# Substitutions in an antibody Fv against a DUF4911 protein

## The starting design

The starting design is an antibody Fv, modelled against a mostly helical face of its target, a DUF4911 domain-containing protein from Desulfobulbales.

Starting design: VH: QVQLQESGPGLVAPSQSLSITCTVSGFSLTDNEVNWVRQPPGKGLEWLGMILLGGTARYNSALKSRLSISKDNSKSQVFLKMNSLHTDDTARYYCARQHKMYLDYWGQGTTVTVSS VL: DIVLTQSPASLSASVGETVTITCRASGNIYNVLAWYQQKQGKSPQLLVYYASSLADGVPSRFSGSGSGTQYSLKINSLQPDDFGSYYCQHGLPPSTFGGGTKLEIK

Target: MSVSQFNMTTTIGNFKTLYLRIGPEKYHFLKFILEGYDNLAVLSSIESKKGLVVLRYAGESEKDIFSLLSSIAGSLLTLNRL

The predicted pose of the binder on its target:
Amino acid sequence: MSVSQFNMTTTIGNFKTLYLRIGPEKYHFLKFILEGYDNLAVLSSIESKKGLVVLRYAGESEKDIFSLLSSIAGSLLTLNRL
Amino acid sequence: QVQLQESGPGLVAPSQSLSITCTVSGFSLTDNEVNWVRQPPGKGLEWLGMILLGGTARYNSALKSRLSISKDNSKSQVFLKMNSLHTDDTARYYCARQHKMYLDYWGQGTTVTVSS
Amino acid sequence: DIVLTQSPASLSASVGETVTITCRASGNIYNVLAWYQQKQGKSPQLLVYYASSLADGVPSRFSGSGSGTQYSLKINSLQPDDFGSYYCQHGLPPSTFGGGTKLEIK
Repeated sequence: MSVSQFNMTTTIGNFKTLYLRIGPEKYHFLKFILEGYDNLAVLSSIESKKGLVVLRYAGESEKDIFSLLSSIAGSLLTLNRL
Repeated sequence: QVQLQESGPGLVAPSQSLSITCTVSGFSLTDNEVNWVRQPPGKGLEWLGMILLGGTARYNSALKSRLSISKDNSKSQVFLKMNSLHTDDTARYYCARQHKMYLDYWGQGTTVTVSS
Repeated sequence: DIVLTQSPASLSASVGETVTITCRASGNIYNVLAWYQQKQGKSPQLLVYYASSLADGVPSRFSGSGSGTQYSLKINSLQPDDFGSYYCQHGLPPSTFGGGTKLEIK
């Protein structure tokens, strides 16, 4: 399972940055999911109309971030899949 | 053949601690989270917590101060510890595999009775 | 924490009837809701995930629906094997279950 491809994960100190393209209307859903995991990552919008967002997270949380994104990838891009 | 099996003490005295081990097979703890759920006799399901892939846990808000969840990936085991037991902690305790955000495989559960 | 309120707490119905069980969330849960069946003396089994997707092997007479704060499980043409308890669950931590619905077949 994959989300829309991103080509940059950068590491600065303990933190990583991940760029995603999601359905523009799905920002609040992704935020809701991330808040349930008690700040596993911080979500910011770069271009809200185009659904370009960035996640910032601690490097040790990367496995959990990717597991979470894989779990909801269909909901971020299409509403009727699993 | 995904399987989960709980192993616990059966009978425990009040104020003591409970330790339950969930042994899993057919999947890796590096690929799936595991949740703990209990059910008092004749009552509903109560979520206790979960262990994330990276080894941190999330807990039921009301029970958080008494709970500890950990795992050993190499032994395929997940551990639940609950301190300061009350008689109302008597329940069947389940572990369940999380697929995405849902519990697709459950153990058969182990009954823990908290009584003098 | 999200509170899930299931109704009814219990119901009786005859084989062949259609029943609906509801689950109301205290806030928008964005379809992050599952339904489980628990037959007496057994472990729960997943029926529905993402509010409306059927789990593998679940008969098509079961269906889930809803959005926002209101969700339902519908069972068409009840069979004797359908009696037991049904639970909704919101799966984001801290996760919560509804109070359950006991379904008795007349």

Numbering is sequential along each chain. Binder residues are marked VH or VL, and unmarked residues belong to the target. Every structure and outcome here is a model's prediction, with no laboratory measurement behind it.

The VL loops cover a hydrophobic patch. VL Ile29, VL Tyr30, VL His90 and VL Leu92 gather around Phe32, while VL Pro93 rests on Gly36 and Tyr37. In CDR-H3, VH Met101 reaches Ile33 and Ile72.

CDR-H2 meets a more polar surface, where the backbones of VH Leu53 and VH Gly54 hydrogen-bond to Asp64. Nearby, VH Glu33 hydrogen-bonds to Ser67 but brings its negative charge close to that of Asp64.

Each trial modifies the incumbent, the best design so far, and is compared with it.

## Trial 1: VH Leu53Tyr and VL Tyr49His

This pair scores far below the incumbent. VH Leu53 lies against Lys63 and Ser67, whereas the framework residue VL Tyr49 has no stable contact. The variant cannot be placed reliably, so crowding by the new tyrosine is only a possibility.

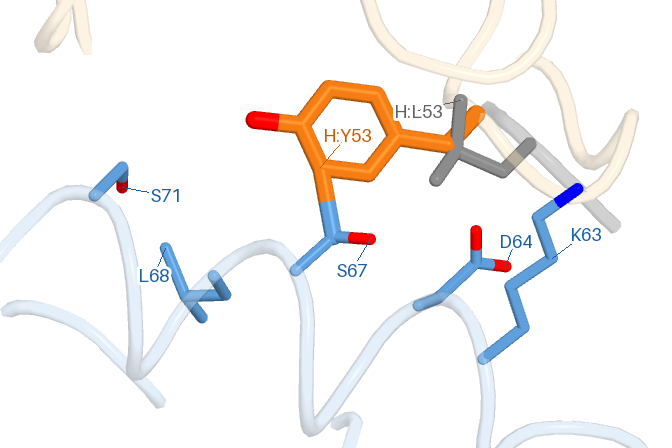
VH Leu53Tyr near Lys63, Asp64 and Ser67, with the old side chain gray, the new one orange and target residues blue. Throughout, dashed lines are the polar contacts of just the one model drawn; the text counts only contacts that most of the models share.

## Trial 2: VH Lys100Phe and VL Pro93His

Together, these substitutions are predicted to weaken binding greatly. They put aromatic rings in place of a flexible lysine at Ser71 and a compact proline at Gly36 and Tyr37. Either ring might fit poorly, but no dependable structure emerges to show which.

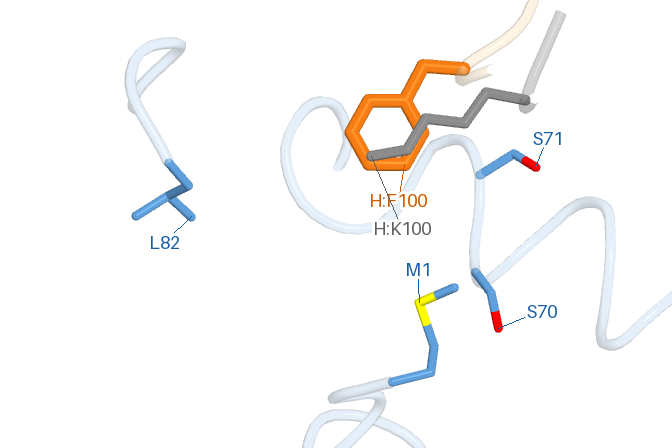
VH Lys100Phe beside Ser70 and Ser71.

## Trial 3: VH Leu52Tyr and VH Met101Val

The variant scores far below the incumbent, and its position on the target is uncertain. Tyrosine adds bulk where leucine meets Tyr37 and Asp64, while valine may be too short to span Ile33 and Ile72 as methionine does.

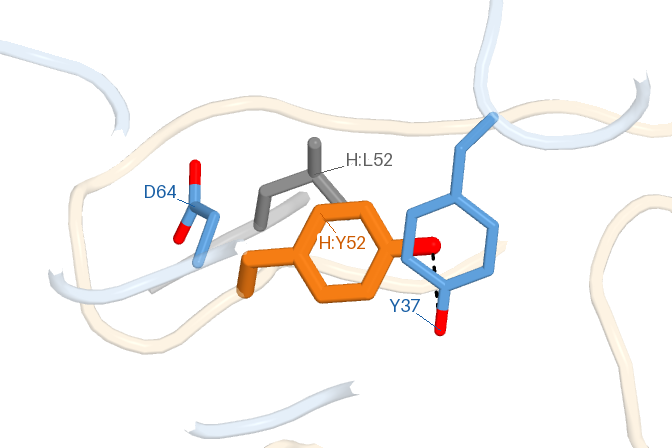
VH Leu52Tyr with Tyr37 and Asp64.

## Trial 4: VH Leu52Ala and VL Tyr50His

Much weaker binding is predicted for this pair. Alanine removes most of the side chain that rests on Tyr37 and Asp64, whereas VL Tyr50 only grazes Ser75. Lost VH packing is the likelier cause, although the model settles on no clear arrangement.

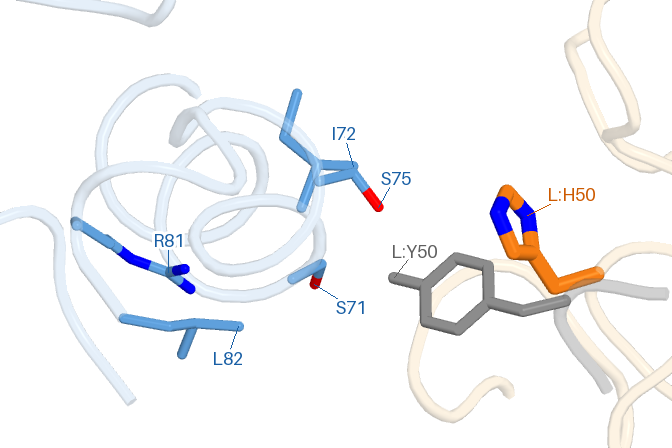
VL Tyr50His near Ser71, Ile72 and Ser75.

## Trial 5: VH Leu53Gln and VL Pro93Asn

With these two amides, the design scores below the incumbent. Glutamine keeps the Lys63 and Asp64 contacts and hydrogen-bonds to Ser67, and asparagine stays on Gly36 and Tyr37. VH Asp31 gains a salt bridge to Lys63. However, VL Ile29 and VL His90 leave Phe32 as VL Ile2 arrives, so the polar gains may not repay the disturbed packing.

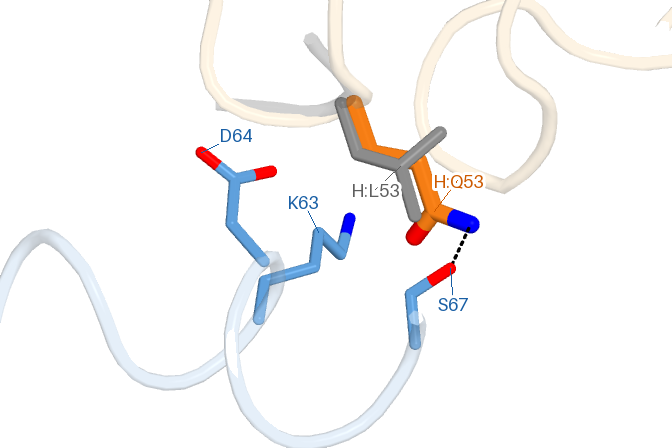
VH Leu53Gln alongside Lys63, Asp64 and Ser67.

## Trial 6: VL Asn28Thr and VL Tyr50Asn

This pair scores above the incumbent and is carried forward. VL Thr28 skims Phe32 as its predecessor did, and VL Asn50 gives up a marginal contact with Ser75, so direct contacts explain little. Elsewhere, Gly36 passes from VL Pro93 to VL Leu92, and VH Glu33 no longer sits close to Asp64. Reduced repulsion may contribute.

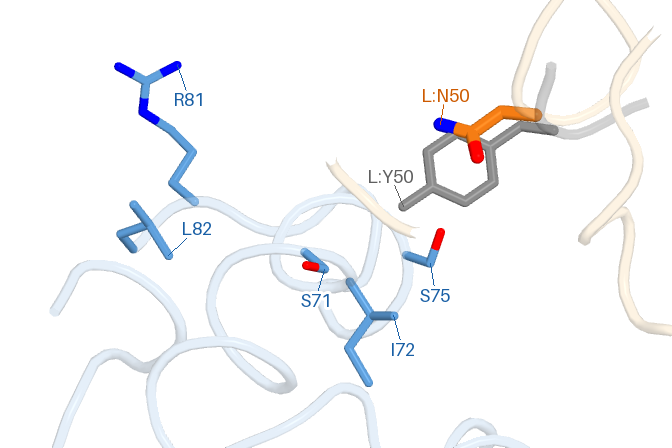
VL Tyr50Asn near Ser71, Ile72 and Ser75.

## Trial 7: VL Ile29Asn and VL Pro93Ala

These changes are predicted to weaken binding. VL Asn29 loses what is by now a light touch on Phe32, while alanine still meets Tyr37. VH Arg58 gains a salt bridge to Asp38, but VH Met101 leaves Ile33 and VL Leu92 leaves Gly36. Again, a new charge pair seems not to compensate for lost packing.

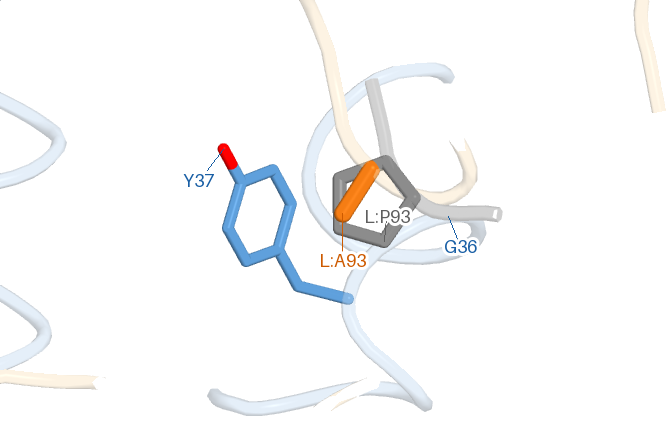
VL Pro93Ala beside Gly36 and Tyr37.

## Trial 8: VH Met101Tyr and VL Pro93Ala

The combination scores below the incumbent. Tyrosine abandons methionine's contacts with Ile33 and Ile72 and merely brushes Ser71. Alanine adds a backbone hydrogen bond to Tyr37, but the Fv shifts, taking VL Tyr30, VL His90 and VL Leu92 off Phe32. The tyrosine may be too bulky for methionine's niche.

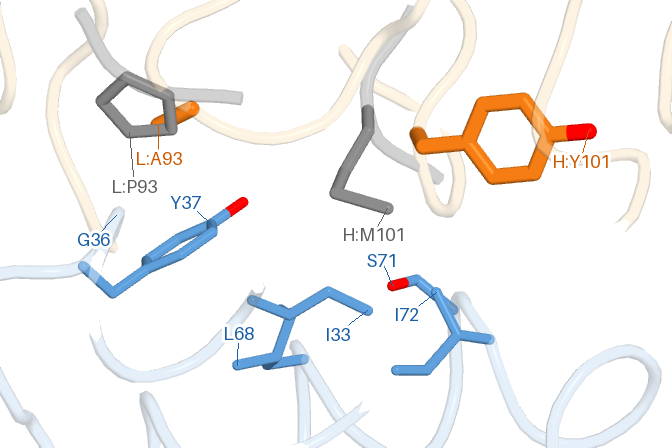
VL Pro93Ala and VH Met101Tyr with Ile33, Tyr37, Ser71 and Ile72.

## Trial 9: VH Lys100Asp and VL Pro93Ala

Here the variant scores far below the incumbent. Aspartate still meets Ser71 and alanine Tyr37, yet VH Met101 loses Ile33, VL His90 loses Phe32 and VL Leu92 loses Gly36. The other pairs containing VL Pro93Ala fall less, which casts suspicion on the charge reversal without isolating it.

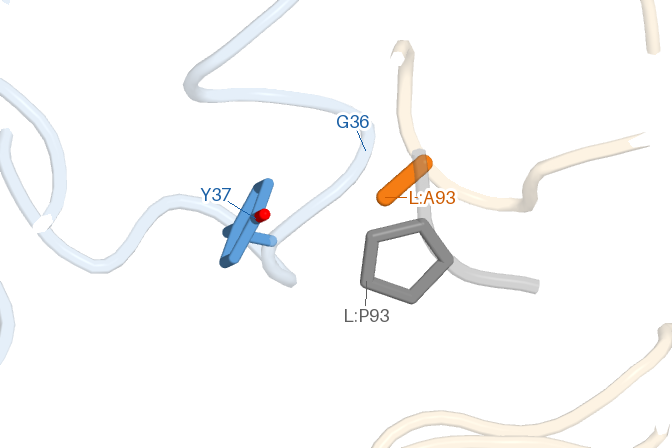
VL Pro93Ala with Gly36 and Tyr37.

## Trial 10: VH Thr56Ile and VH Arg58Trp

These hydrophobic replacements are predicted to weaken binding sharply. Isoleucine only grazes Leu40 and Ser61. Tryptophan lies on Tyr37 and Asp38 but forfeits arginine's hydrogen bond to the Tyr37 backbone. VH Glu33 also returns close to Asp64, so lost bonding and renewed repulsion may both matter.

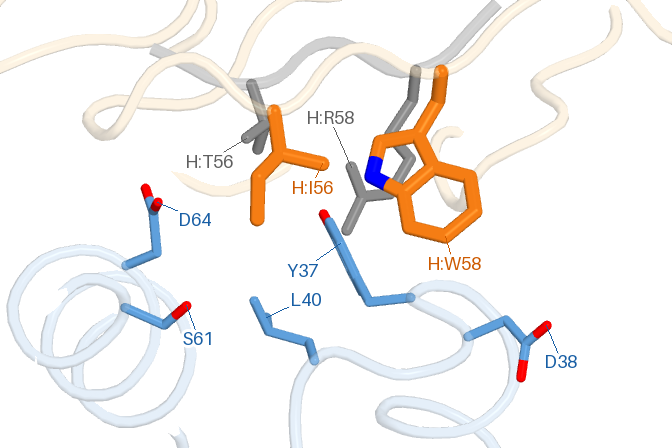
VH Arg58Trp and VH Thr56Ile near Tyr37, Asp38, Leu40 and Ser61.

## Trial 11: VH Leu52Glu and VH Leu53Val

The pair scores far below the incumbent and yields no trustworthy placement. Glutamate would put a negative charge where leucine touches Asp64, plausibly causing repulsion. Valine would shorten the reach toward Lys63 and Ser67.

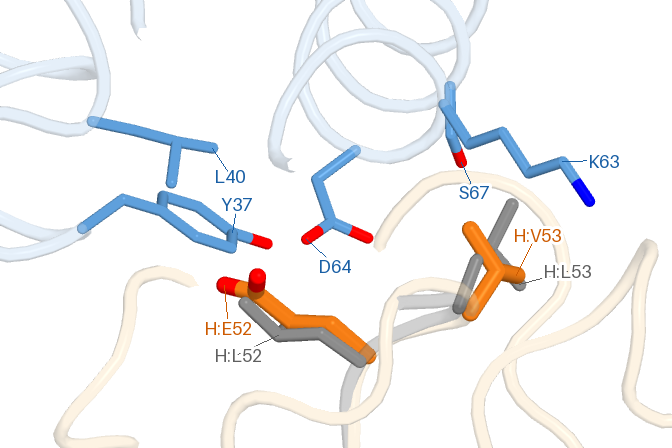
VH Leu52Glu and VH Leu53Val, laid onto the incumbent's pose, near Tyr37, Lys63, Asp64 and Ser67.

## Trial 12: VH Leu52Phe and VH Gly54Lys

Predicted binding weakens with these larger side chains. Phenylalanine adds Leu40 to leucine's contacts, and lysine reaches Glu60 and hydrogen-bonds to Ser61. However, the hydrogen bonds from VH Glu33 to Ser67 and from VH Arg58 to Tyr37 disappear, and VH Glu33 approaches Asp64. The new contacts apparently displace more useful ones.

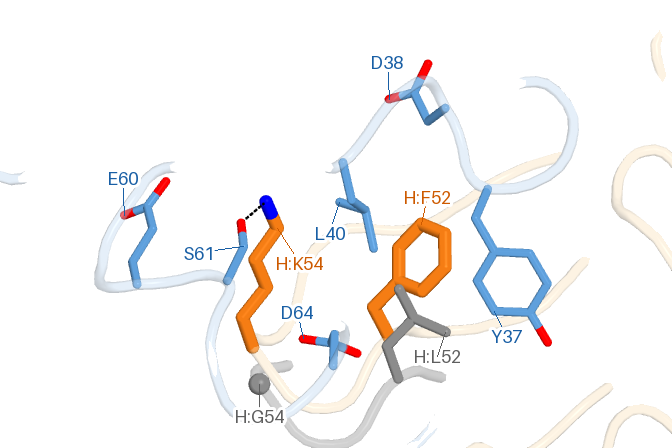
VH Leu52Phe and VH Gly54Lys with Tyr37, Leu40, Glu60, Ser61 and Asp64.

## Trial 13: VH Leu52Arg and VH Leu53Glu

This charged pair scores far below the incumbent. On paper, arginine could pair with Asp64 and glutamate with Lys63, but the model finds no convincing complex. Burying charges means stripping away their water, which may cost more than such pairing returns.

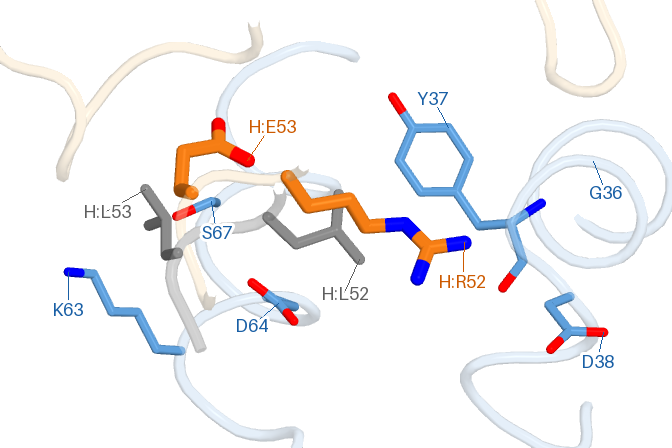
VH Leu52Arg and VH Leu53Glu near Tyr37, Lys63 and Asp64.

## Trial 14: VH Met50Ile and VL Tyr30Phe

These conservative substitutions score below the incumbent. Isoleucine loses methionine's faint contact with Tyr37, phenylalanine retains Phe29 and Phe32, and VL Leu92 slips off Gly36. Such small differences do not clearly explain the decline.

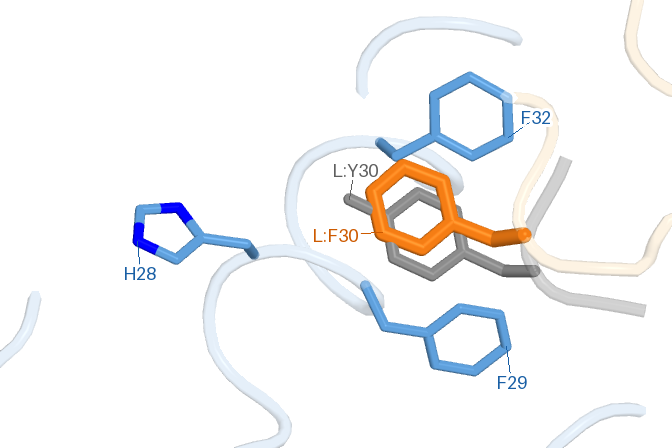
VL Tyr30Phe beside His28, Phe29 and Phe32.

## Trial 15: VH Met101Leu

VH Met101Leu is predicted to strengthen binding and joins the incumbent. Leucine keeps Ile72 and trades Ile33 for Tyr37 and Ser71, while VH Met50 also settles against Tyr37. As the only substitution, it earns the credit. Its branched, nonpolar shape probably fits this space better than methionine's flexible chain.

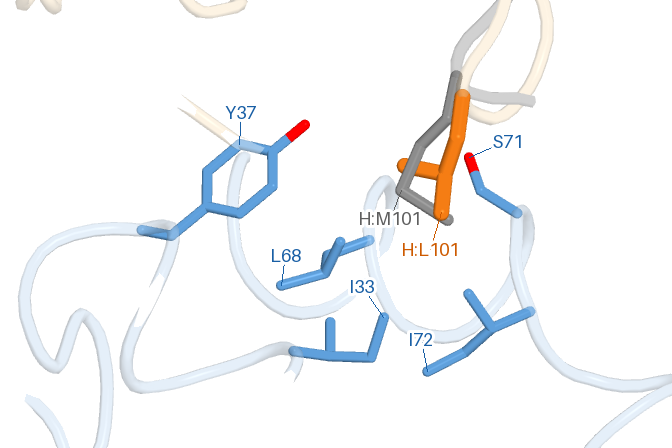
VH Met101Leu among Ile33, Tyr37, Leu68, Ser71 and Ile72.

## Trial 16: VH Gly54Ser and VL Leu92Val

The variant scores above the incumbent, and both substitutions are kept. Serine preserves the backbone hydrogen bond to Asp64 and adds one through its hydroxyl, a good donor for a carboxylate. The smaller valine holds Ile33 and gains Gly36, releasing Phe32 and Tyr37. Either change could account for the gain.

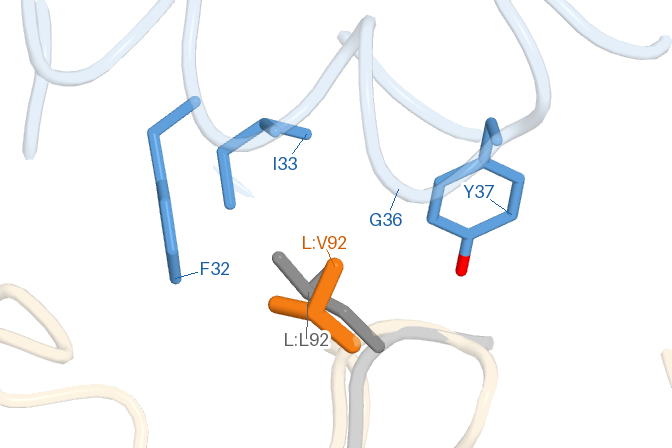
VL Leu92Val with Phe32, Ile33, Gly36 and Tyr37.

## The final design

The best design comes from trial 16 and scores far above the start. It carries VH Gly54Ser, VH Met101Leu, VL Asn28Thr, VL Tyr50Asn and VL Leu92Val, and its interface is predicted with confidence.

Final design: VH: QVQLQESGPGLVAPSQSLSITCTVSGFSLTDNEVNWVRQPPGKGLEWLGMILLSGTARYNSALKSRLSISKDNSKSQVFLKMNSLHTDDTARYYCARQHKLYLDYWGQGTTVTVSS VL: DIVLTQSPASLSASVGETVTITCRASGTIYNVLAWYQQKQGKSPQLLVYNASSLADGVPSRFSGSGSGTQYSLKINSLQPDDFGSYYCQHGVPPSTFGGGTKLEIK

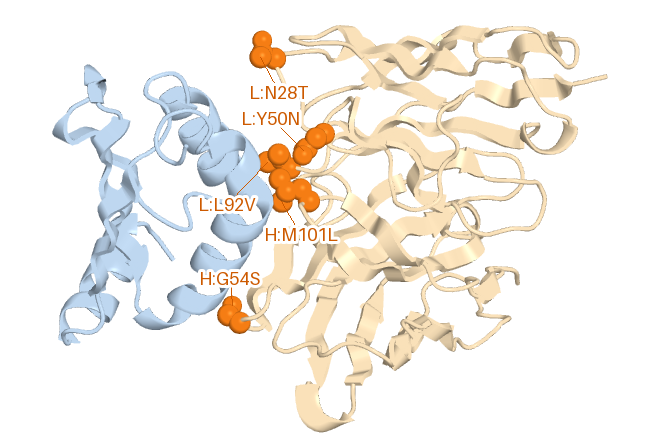
The final complex, with the target pale blue, the binder pale orange and side chains that differ from the start as orange spheres.

## What this target wants from a binder

On the hydrophobic patch, the predictions favor close packing. VL Ile29, VL Tyr30 and VL His90 surround Phe32, compact VL Val92 covers Ile33 and Gly36, and VH Met50, VH Leu52 and VL Pro93 meet Tyr37. The clearest single preference is for leucine at VH 101, between Tyr37 and Ile72.

At the polar sites, they favor well-placed hydrogen bonds: small VH Ser54 to Asp64, VH Glu33 to Ser67, and VH Arg58 and VH Gln98 to Tyr37. They also favor retaining VH Leu53 against Lys63 and Ser67, and VH Lys100 against Ser71.

Every variant replacing VH Leu52, VH Leu53, VH Arg58, VH Lys100 or VL Pro93 scores lower, though always with a second substitution present. With that caveat, the predictions argue against charges at VH 52 and 53, a bulky ring at VH 101, acidic groups close to Asp64, and new contacts gained at the expense of packing around Phe32.